# Designing an antibody against a foxtail millet beta-barrel domain

A tryptophan on a beta strand is the most distinctive residue of this site, which also takes in loops and a short helix. The target is the Retrovirus-related Pol polyprotein from transposon TNT 1-94-like beta-barrel domain-containing protein of Setaria italica, possibly just one domain of it. Every structure here, and every rise, fall or lack of change in affinity, is computed rather than measured.

Target sequence: DPNRGRFRCPIYFDSGATVHVVGDVWMLQGYQVLAEPWPIAVADGHPLVVVGIGSISQEGFMIPNVFHVQGLKMNLISVSQLDRGHGLFSGFHDGMCKVLKRGGDVVGGGFLLANGLYELSFLEVPETETGEEAGSTIQPM

Starting antibody Fv: VH: EVKLEESGGGLVQPGGSLKLSCAASGFTVNSYSMSWVRQTPDKRLELVAATFSGDIPKYYPDSVKGRFTISRDRAKNTLYLQMSSLKSEDTAMYYCTRIQSLSNYALGYWGQGTLVTVSA VL: DIVMTQSQKFMSTSVGDRVTVTCKASQNVKNNLAWYQQKPGQSPKGLIYSATNRASGVPDRFIGSGSGTDFTLTISNVQSGDLAEYFCQQNFSTSRTFGAGTKLELK

Predicted structure:
Amino acid sequence: DPNRGRFRCPIYFDSGATVHVVGDVWMLQGYQVLAEPWPIAVADGHPLVVVGIGSISQEGFMIPNVFHVQGLKMNLISVSQLDRGHGLFSGFHDGMCKVLKRGGDVVGGGFLLANGLYELSFLEVPETETGEEAGSTIQPM
Amino acid sequence: EVKLEESGGGLVQPGGSLKLSCAASGFTVNSYSMSWVRQTPDKRLELVAATFSGDIPKYYPDSVKGRFTISRDRAKNTLYLQMSSLKSEDTAMYYCTRIQSLSNYALGYWGQGTLVTVSA
Amino acid sequence: DIVMTQSQKFMSTSVGDRVTVTCKASQNVKNNLAWYQQKPGQSPKGLIYSATNRASGVPDRFIGSGSGTDFTLTISNVQSGDLAEYFCQQNFSTSRTFGAGTKLELK
Repeated sequence: DPNRGRFRCPIYFDSGATVHVVGDVWMLQGYQVLAEPWPIAVADGHPLVVVGIGSISQEGFMIPNVFHVQGLKMNLISVSQLDRGHGLFSGFHDGMCKVLKRGGDVVGGGFLLANGLYELSFLEVPETETGEEAGSTIQPM
Repeated sequence: EVKLEESGGGLVQPGGSLKLSCAASGFTVNSYSMSWVRQTPDKRLELVAATFSGDIPKYYPDSVKGRFTISRDRAKNTLYLQMSSLKSEDTAMYYCTRIQSLSNYALGYWGQGTLVTVSA
Repeated sequence: DIVMTQSQKFMSTSVGDRVTVTCKASQNVKNNLAWYQQKPGQSPKGLIYSATNRASGVPDRFIGSGSGTDFTLTISNVQSGDLAEYFCQQNFSTSRTFGAGTKLELK
């Protein structure tokens, strides 16, 4: 099975999603159950429930702060969450998408599919524990 | 180097309000789950507020729900705890904490704490 | 909610001994268990993550073990600097509840 250990569920890059979401718990590492499940409404009136949080950590992907939604059939990565949480730029051109660091380095990308959705091929969100936030004059302390 | 520095503790009367601050350096405050943990005089530890990526969802235990609000200021790289309707049982040392890593939710980083005393 | 029980509030020991601190969860938390050390006048400090993984700089005489509901922290060759209070915490649920603590003291 070519999809065995890689969990070949598509991951879509979405400008309309407010947070990163997945439907399958096994896509997430460092999984933590929400003590208070977060129900969300859907158009047909059947609510979906956010029940956990974790990280996507597999070949080509390192994406923190991903919510697990029971019953969700799609896996979505939020453009706005990447911007707000990590200052990452996103661009869409000629059937391709890219995710860039402030300095211009590409950290993610993907392609427009026939169904009109952009599928991510890779995305490695950088972890900035080193404190290399050069150029900022408003750092606390 | 990750550093957390709490401030804003003090003496307050029951029913009063207080806002705690936690200045963070070495990381971007919005990127990590952060929390406030208090230690009461009997040495018990209790998580009293936690954030995740962005502002939603937040976690509060029933003991403080509706009275405490956790928030972040991205420009100042600072975490806050707004406390209102304070009770004597809220007397504690309040610690600012951050998770160990983006994939490990144990509390790997702790500030030095700020003391809140609620007394008539 | 997940209750973490440390049944021994105090444990007496001598330098050089081996002690075992226990922690029991009210439900299966898998390996999502942390241990913290708190010396007098100091903030808690991460000691063991994911039940068995020592935090950076923690001596290998500190050994975490267990999974599911039953966890232990074993301190071999106890040093005077190990006389502190030890707390377990589950991070399986976002409530992240703590045990009540076990204070290690000299005989």

Numbering runs sequentially along each chain. Antibody residues carry VH or VL, and unmarked residues belong to the target. Each variant is built on and compared with the reference, the leading design at that point.

At the start, VH I56 and VH P57 lie against the tryptophan, W38. VH CDR-H3 reaches S55, P64 and E127, while VL CDR-L3 runs along the loop from Q32 to A35.

## 1. What does VH Y32F + F52W + Y59G do?

Predicted affinity falls sharply. The model cannot place this variant reliably, so its new contacts are unknown. In the reference, VH Y32 hydrogen-bonds to E127, VH F52 rests against I53 and VH Y59 against A35. Losing a hydroxyl, enlarging one ring and deleting another could each be costly.

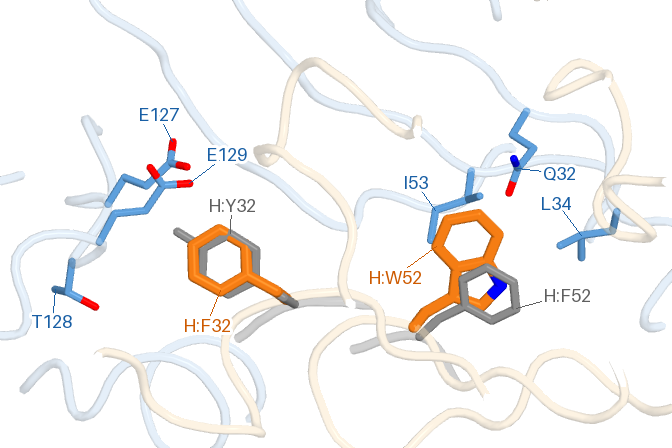
VH F52W and Y32F are overlaid on the reference pose near I53 and E127, with old side chains gray, new ones orange and target residues blue. Dashes in these pictures mark polar contacts in a single prediction; the text counts only contacts that most of the models share.

## 2. How does VH F52N + S101M + Y105I with VL T94P fare?

It is far less likely to bind, by the model, and has no dependable docking position. The rings that met I53 (VH F52) and Q32 (VH Y105) are gone, while VH S101 only grazed E127. VL T94 made a backbone hydrogen bond with V33, and proline, lacking an amide hydrogen, may be unable to keep it.

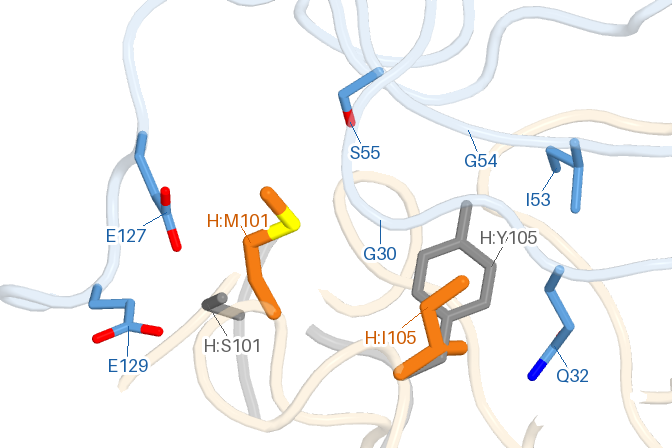
VH S101M and Y105I are overlaid on the reference pose near Q32, S55 and E127.

## 3. What comes of VH Y32F with VL S93A?

Predicted affinity decreases. VH F32 still leans on E127 but has no hydroxyl to bond with it. VL A93 brushes Q32 and V33 as the serine did, but no longer A35. Either small loss could matter in this setting.

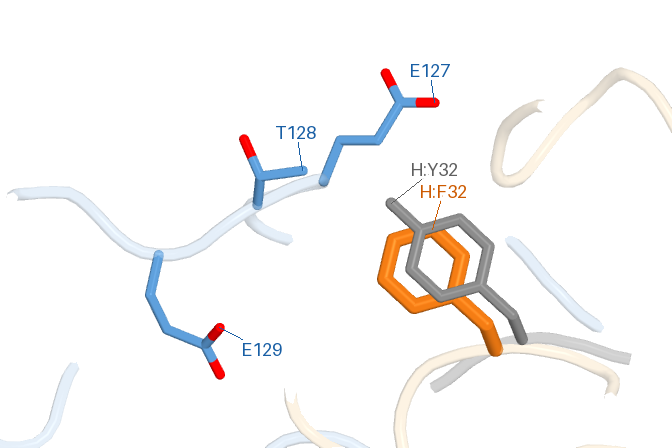
VH Y32F is shown beside E127, T128 and E129.

## 4. What happens with VH S33Q + S53E?

Predicted affinity rises. VH S33 had no lasting contact, whereas glutamine hydrogen-bonds to Q32. In CDR-H2, VH S53 simply rested against N65, while glutamate hydrogen-bonds to N65, Q81 and the G85 backbone. Longer polar side chains seem to reach partners that the serines could not. This variant becomes the reference.

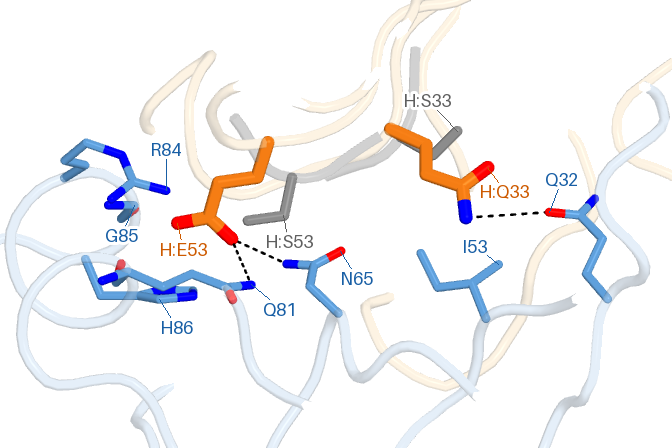
VH S53E and S33Q are shown with Q32, N65, Q81 and G85.

## 5. What about VH P57G + L102W with VL F92Q + S93I?

Predicted affinity increases, and these mutations are carried forward. In CDR-H3, VH L102 lay against P64 and E127. Tryptophan also covers M62, H86, V125 and P126, keeping the backbone bond to S55 while losing the one to E127. A broad ring plausibly suits this largely nonpolar patch, though it is not tested alone.

VL I93 settles against A35, which serine only skimmed. VH G57 gives up most of the contact with W38, and VL Q92 keeps its backbone bond to V33 without the ring's packing. Elsewhere, VH N30 gains a bond to the R84 backbone and VH F52 reaches F67.

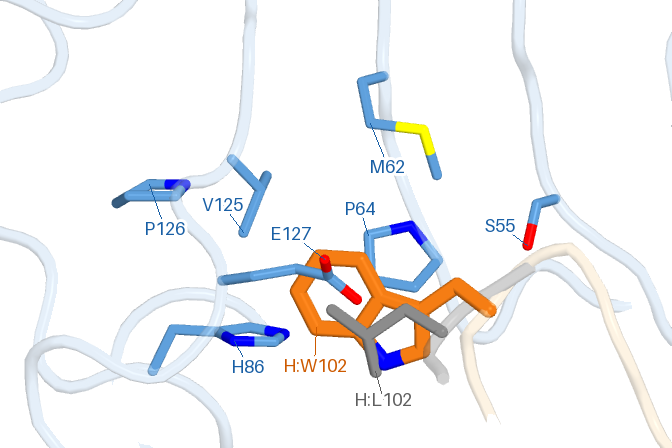
VH L102W is shown among M62, P64, H86, V125 and P126.

## 6. Where does VH I56W + K58I with VL I93F lead?

Predicted affinity drops steeply. VH I56 rested on W38, VH K58 grazed it and VL I93 met A35, but none of their replacements holds a stable contact. The antibody moves, and VH F52 leaves F67. The larger rings may not fit where the isoleucines did.

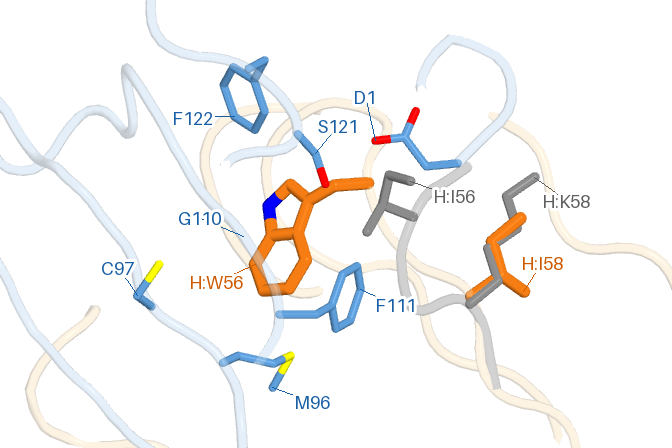
VH I56W and K58I are shown near M96, F111 and S121, with the old binder overlaid on the new pose.

## 7. What follows from VH E53S + W102L with VL Q92F + I93T?

The variant is less likely to bind, by the model. In the current reference, VH E53 forms a salt bridge with R84 and lies against F67 and Q81, whereas serine reaches only N65. VH L102 lets go of M62, H86, V125 and P126. VL F92 and VL T93 both lie against V33, but the latter leaves A35. The result fits a role for the glutamate and tryptophan without separating them.

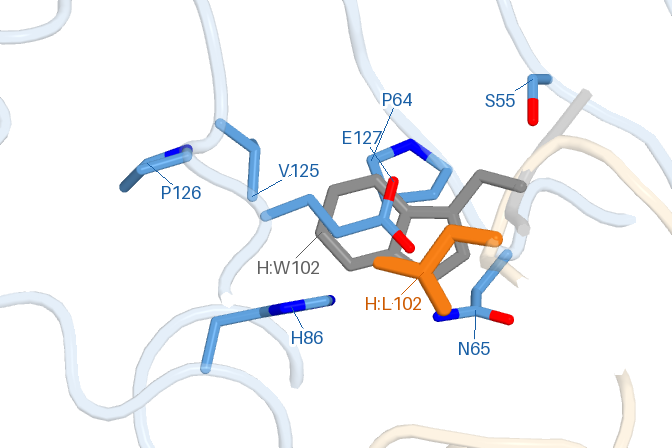
VH W102L is shown with P64, H86, V125 and P126.

## 8. What is the effect of VH F27H + S31T?

Predicted affinity is essentially unchanged, and the reference stays. VH 27 in CDR-H1 remains peripheral, grazing E129 instead of G131. VH T31 trades serine's hydrogen bonds to N65, G85 and H86 for packing against the latter two, and VH Y105 gains a bond to S55. These changes may roughly cancel.

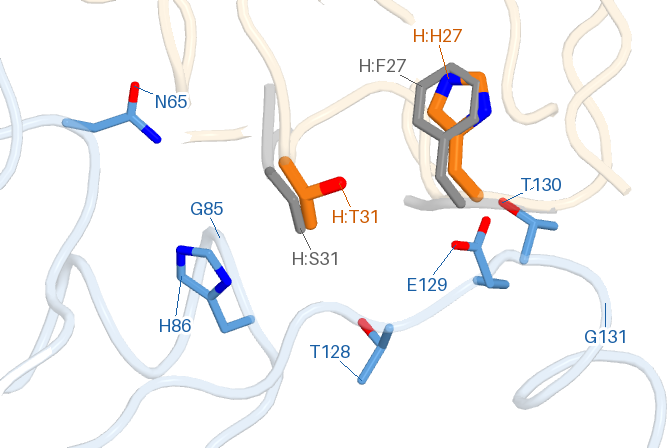
VH S31T and F27H are shown near N65, G85, H86 and E129.

## 9. How does VH I56L + Y105P with VL N91Y turn out?

Predicted affinity rises, making this the new reference. The antibody settles a little differently, with VH L56 against V19 instead of W38. VH P105 keeps the tyrosine's contacts with G30 and Q32 and may stiffen CDR-H3. Framework residue VH R74 gains a salt bridge with E129.

However, VL Y91 loses a backbone bond to Q32, and VH Y32 loses its bond to E127, which therefore seems dispensable here. The contacts do not fully explain the gain.

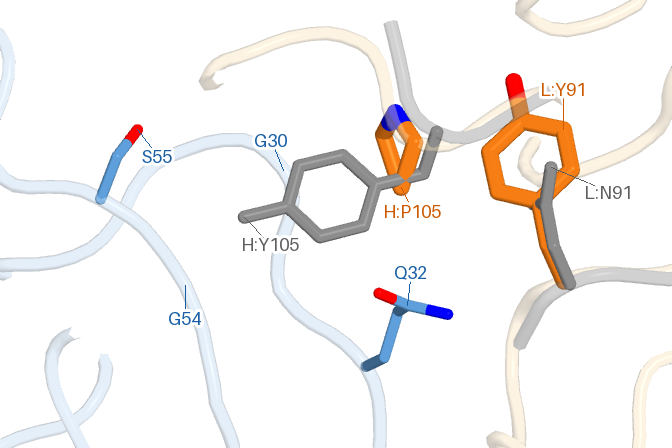
VH Y105P and VL N91Y are shown near G30, Q32 and S55.

## 10. What does VH N30F + L56K with VL T94G bring?

Predicted affinity decreases greatly, and no trustworthy complex emerges. Phenylalanine cannot reproduce the side-chain bond from VH N30 to the R84 backbone. Lysine brings charge where VH L56 met the nonpolar V19, and glycine removes the VL T94 side chain that lay against Q32 and L34. Any of these might be responsible.

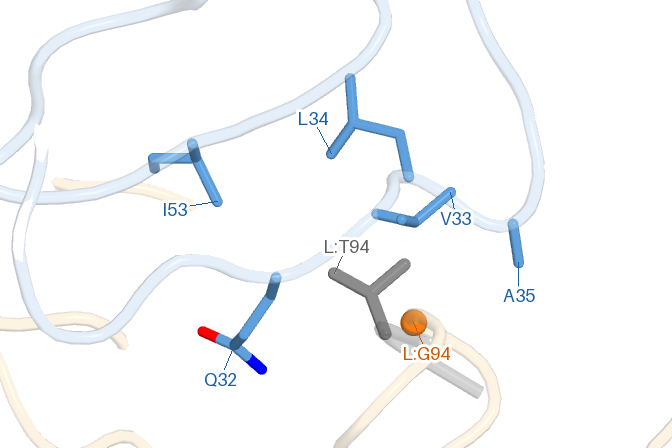
VL T94G is overlaid on the reference pose beside Q32, V33, L34 and A35.

## 11. What happens with VH T28S + N30Q and VL Y91F + T94D?

By the model, binding becomes much less likely. VH S28 leaves E129, and VH Q30 stays by G85 but loses the bond to R84. VL F91 grazes Q32 just as tyrosine did. VL D94 keeps its bonds to V33 and A35 but no longer lies against Q32. The antibody slips and the salt bridge from VH E53 to R84 breaks, so a weaker hold on the helix may contribute.

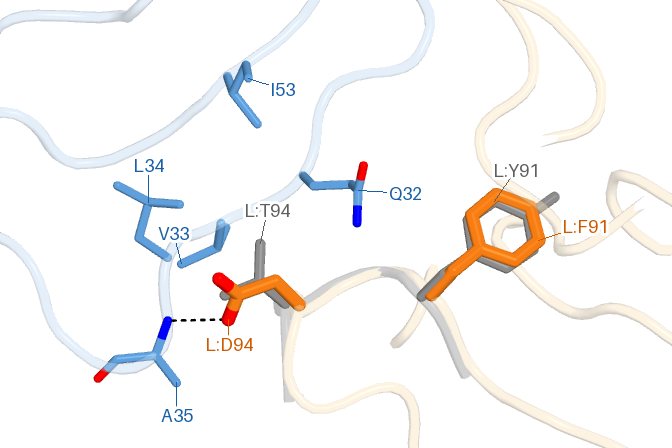
VL T94D and Y91F are shown along Q32, V33, L34 and A35.

## 12. How does VH Y32Q + Q33M with VL S95N fare?

Predicted affinity falls a long way, leaving the binding position uncertain. VH Y32 and VL S95 had only glancing contacts, with E127 and A35 respectively. Methionine cannot replace the hydrogen bond from VH Q33 to target Q32, a plausible cause, though the other mutations could disturb loop shape.

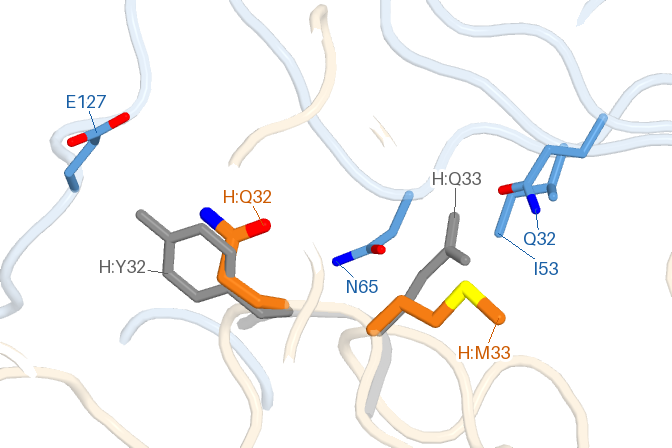
VH Q33M and Y32Q are overlaid on the reference pose near target Q32, N65 and E127.

## 13. What comes of VH F52V + L56R + G57Y?

There is a large decrease in predicted affinity. VH F52 spanned L34, I53 and F67, but valine reaches only I53. VH R56 loses V19 and finds no stable partner. VH Y57 adds contact with L34, E36 and W38, yet the antibody is displaced and the salt bridges to R84 and E129 break. Moving bulk within CDR-H2 seems to spoil the fit.

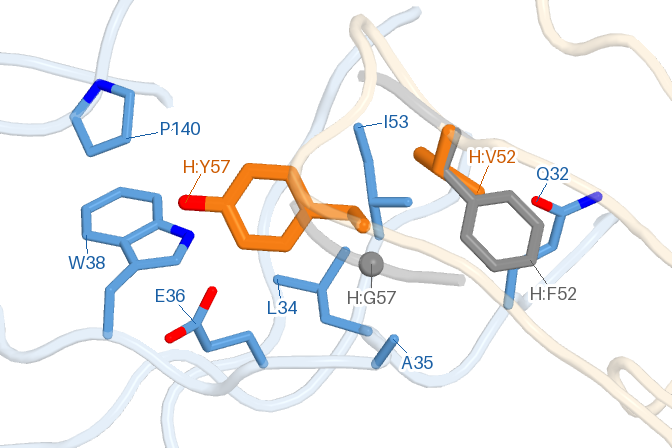
VH F52V and G57Y are shown near L34, W38 and I53, with the old binder overlaid on the new pose.

## 14. What about VH G26Q + N30K with VL T94L?

Predicted affinity falls markedly. VH Q26 merely skims T128, where glycine had no contact. VH K30 stays against G85 but loses the bond to R84 and puts a positive charge near that arginine. VL L94 adds packing with V33 and I53 but loses threonine's bond to the A35 backbone. The added packing apparently cannot offset the other changes.

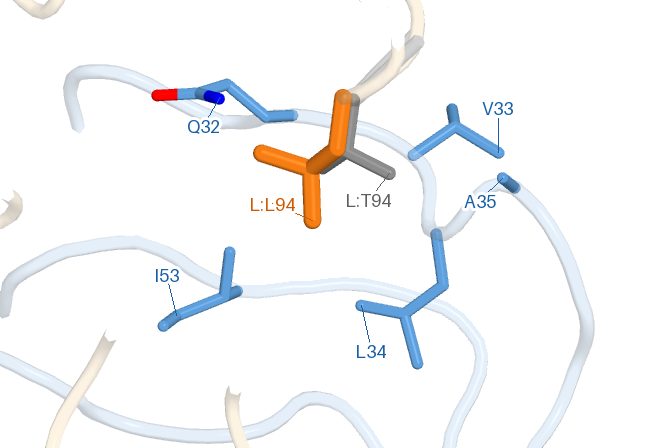
VL T94L is shown with Q32, V33, L34, A35 and I53.

## 15. Where does VH G57A + W102V with VL I93A lead?

This variant is much less likely to bind, by the model. VH V102 retains S55, M62 and P64 but no longer reaches H86 or V125 through E127. VL A93 gives up the isoleucine's close fit with V33 and A35. VH A57 gains packing with W38 and F67, and the antibody repositions. As in variant 7, shrinking VH 102 and VL 93 together accompanies a decline, suggesting that size matters at one or both.

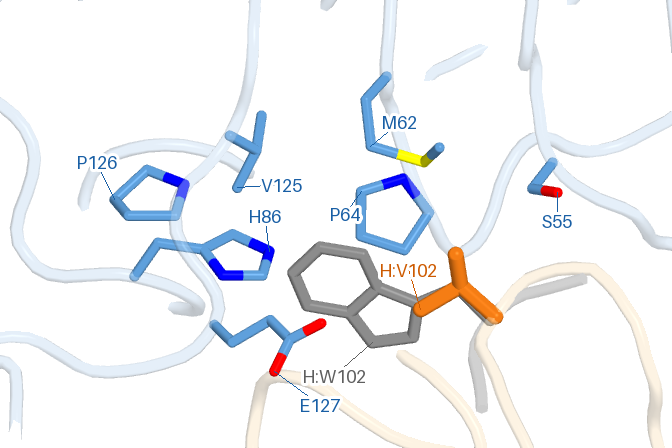
VH W102V is shown among M62, P64, H86 and V125.

## 16. What does VH G26R + E53R + Y59K do?

Predicted affinity decreases sharply, and the antibody docks in another way. VH R53 leaves F67, Q81 and R84 for F111 and S121. VH K59 pairs with E124, whereas tyrosine lay against A35 and E36. VH 26 remains out of contact. Reversing the charge that faced R84 probably disfavors the earlier arrangement.

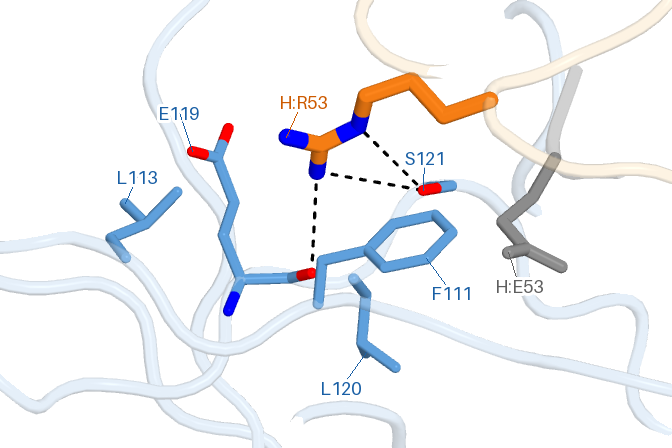
VH E53R is shown near F111 and S121, with the old binder overlaid on the new pose.

## What does this target want from a binder?

The overall best is variant 9, with a confidently modelled interface and much higher predicted affinity than the start. It carries VH S33Q + S53E + I56L + P57G + L102W + Y105P and VL N91Y + F92Q + S93I.

Final sequences: VH: EVKLEESGGGLVQPGGSLKLSCAASGFTVNSYQMSWVRQTPDKRLELVAATFEGDLGKYYPDSVKGRFTISRDRAKNTLYLQMSSLKSEDTAMYYCTRIQSWSNPALGYWGQGTLVTVSA VL: DIVMTQSQKFMSTSVGDRVTVTCKASQNVKNNLAWYQQKPGQSPKGLIYSATNRASGVPDRFIGSGSGTDFTLTISNVQSGDLAEYFCQQYQITSRTFGAGTKLELK

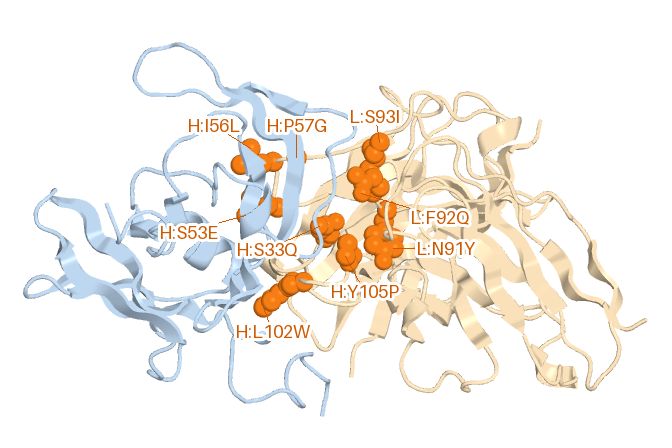
The final complex shows the target in pale blue, the binder in pale orange and the side chains changed from the start as orange spheres.

Because mutations came in groups, each preference is an inference. The predictions favor a broad aromatic at VH 102 over the patch around M62, P64 and V125, and phenylalanine at VH 52 against L34, I53 and F67. They favor glutamate at VH 53 facing R84, glutamine at VH 33 bonding to Q32, and asparagine at VH 30 for the R84 backbone.

Along the loop from Q32 to A35, the favored set is a backbone bond from VL 92, isoleucine at VL 93, threonine at VL 94 and tyrosine at VH 59. Aliphatic VH 56 and compact VH 57 and VH 105 fit well, and close contact with W38 appears optional. Framework VH K65 and VH R74 supply salt bridges to E36 and E129.

The predictions argue against positive charge at VH 30, 53 or 56, large rings at VH 56 or VL 93, shrinking VH 102, and replacing VH N30, VH F52 or VL T94.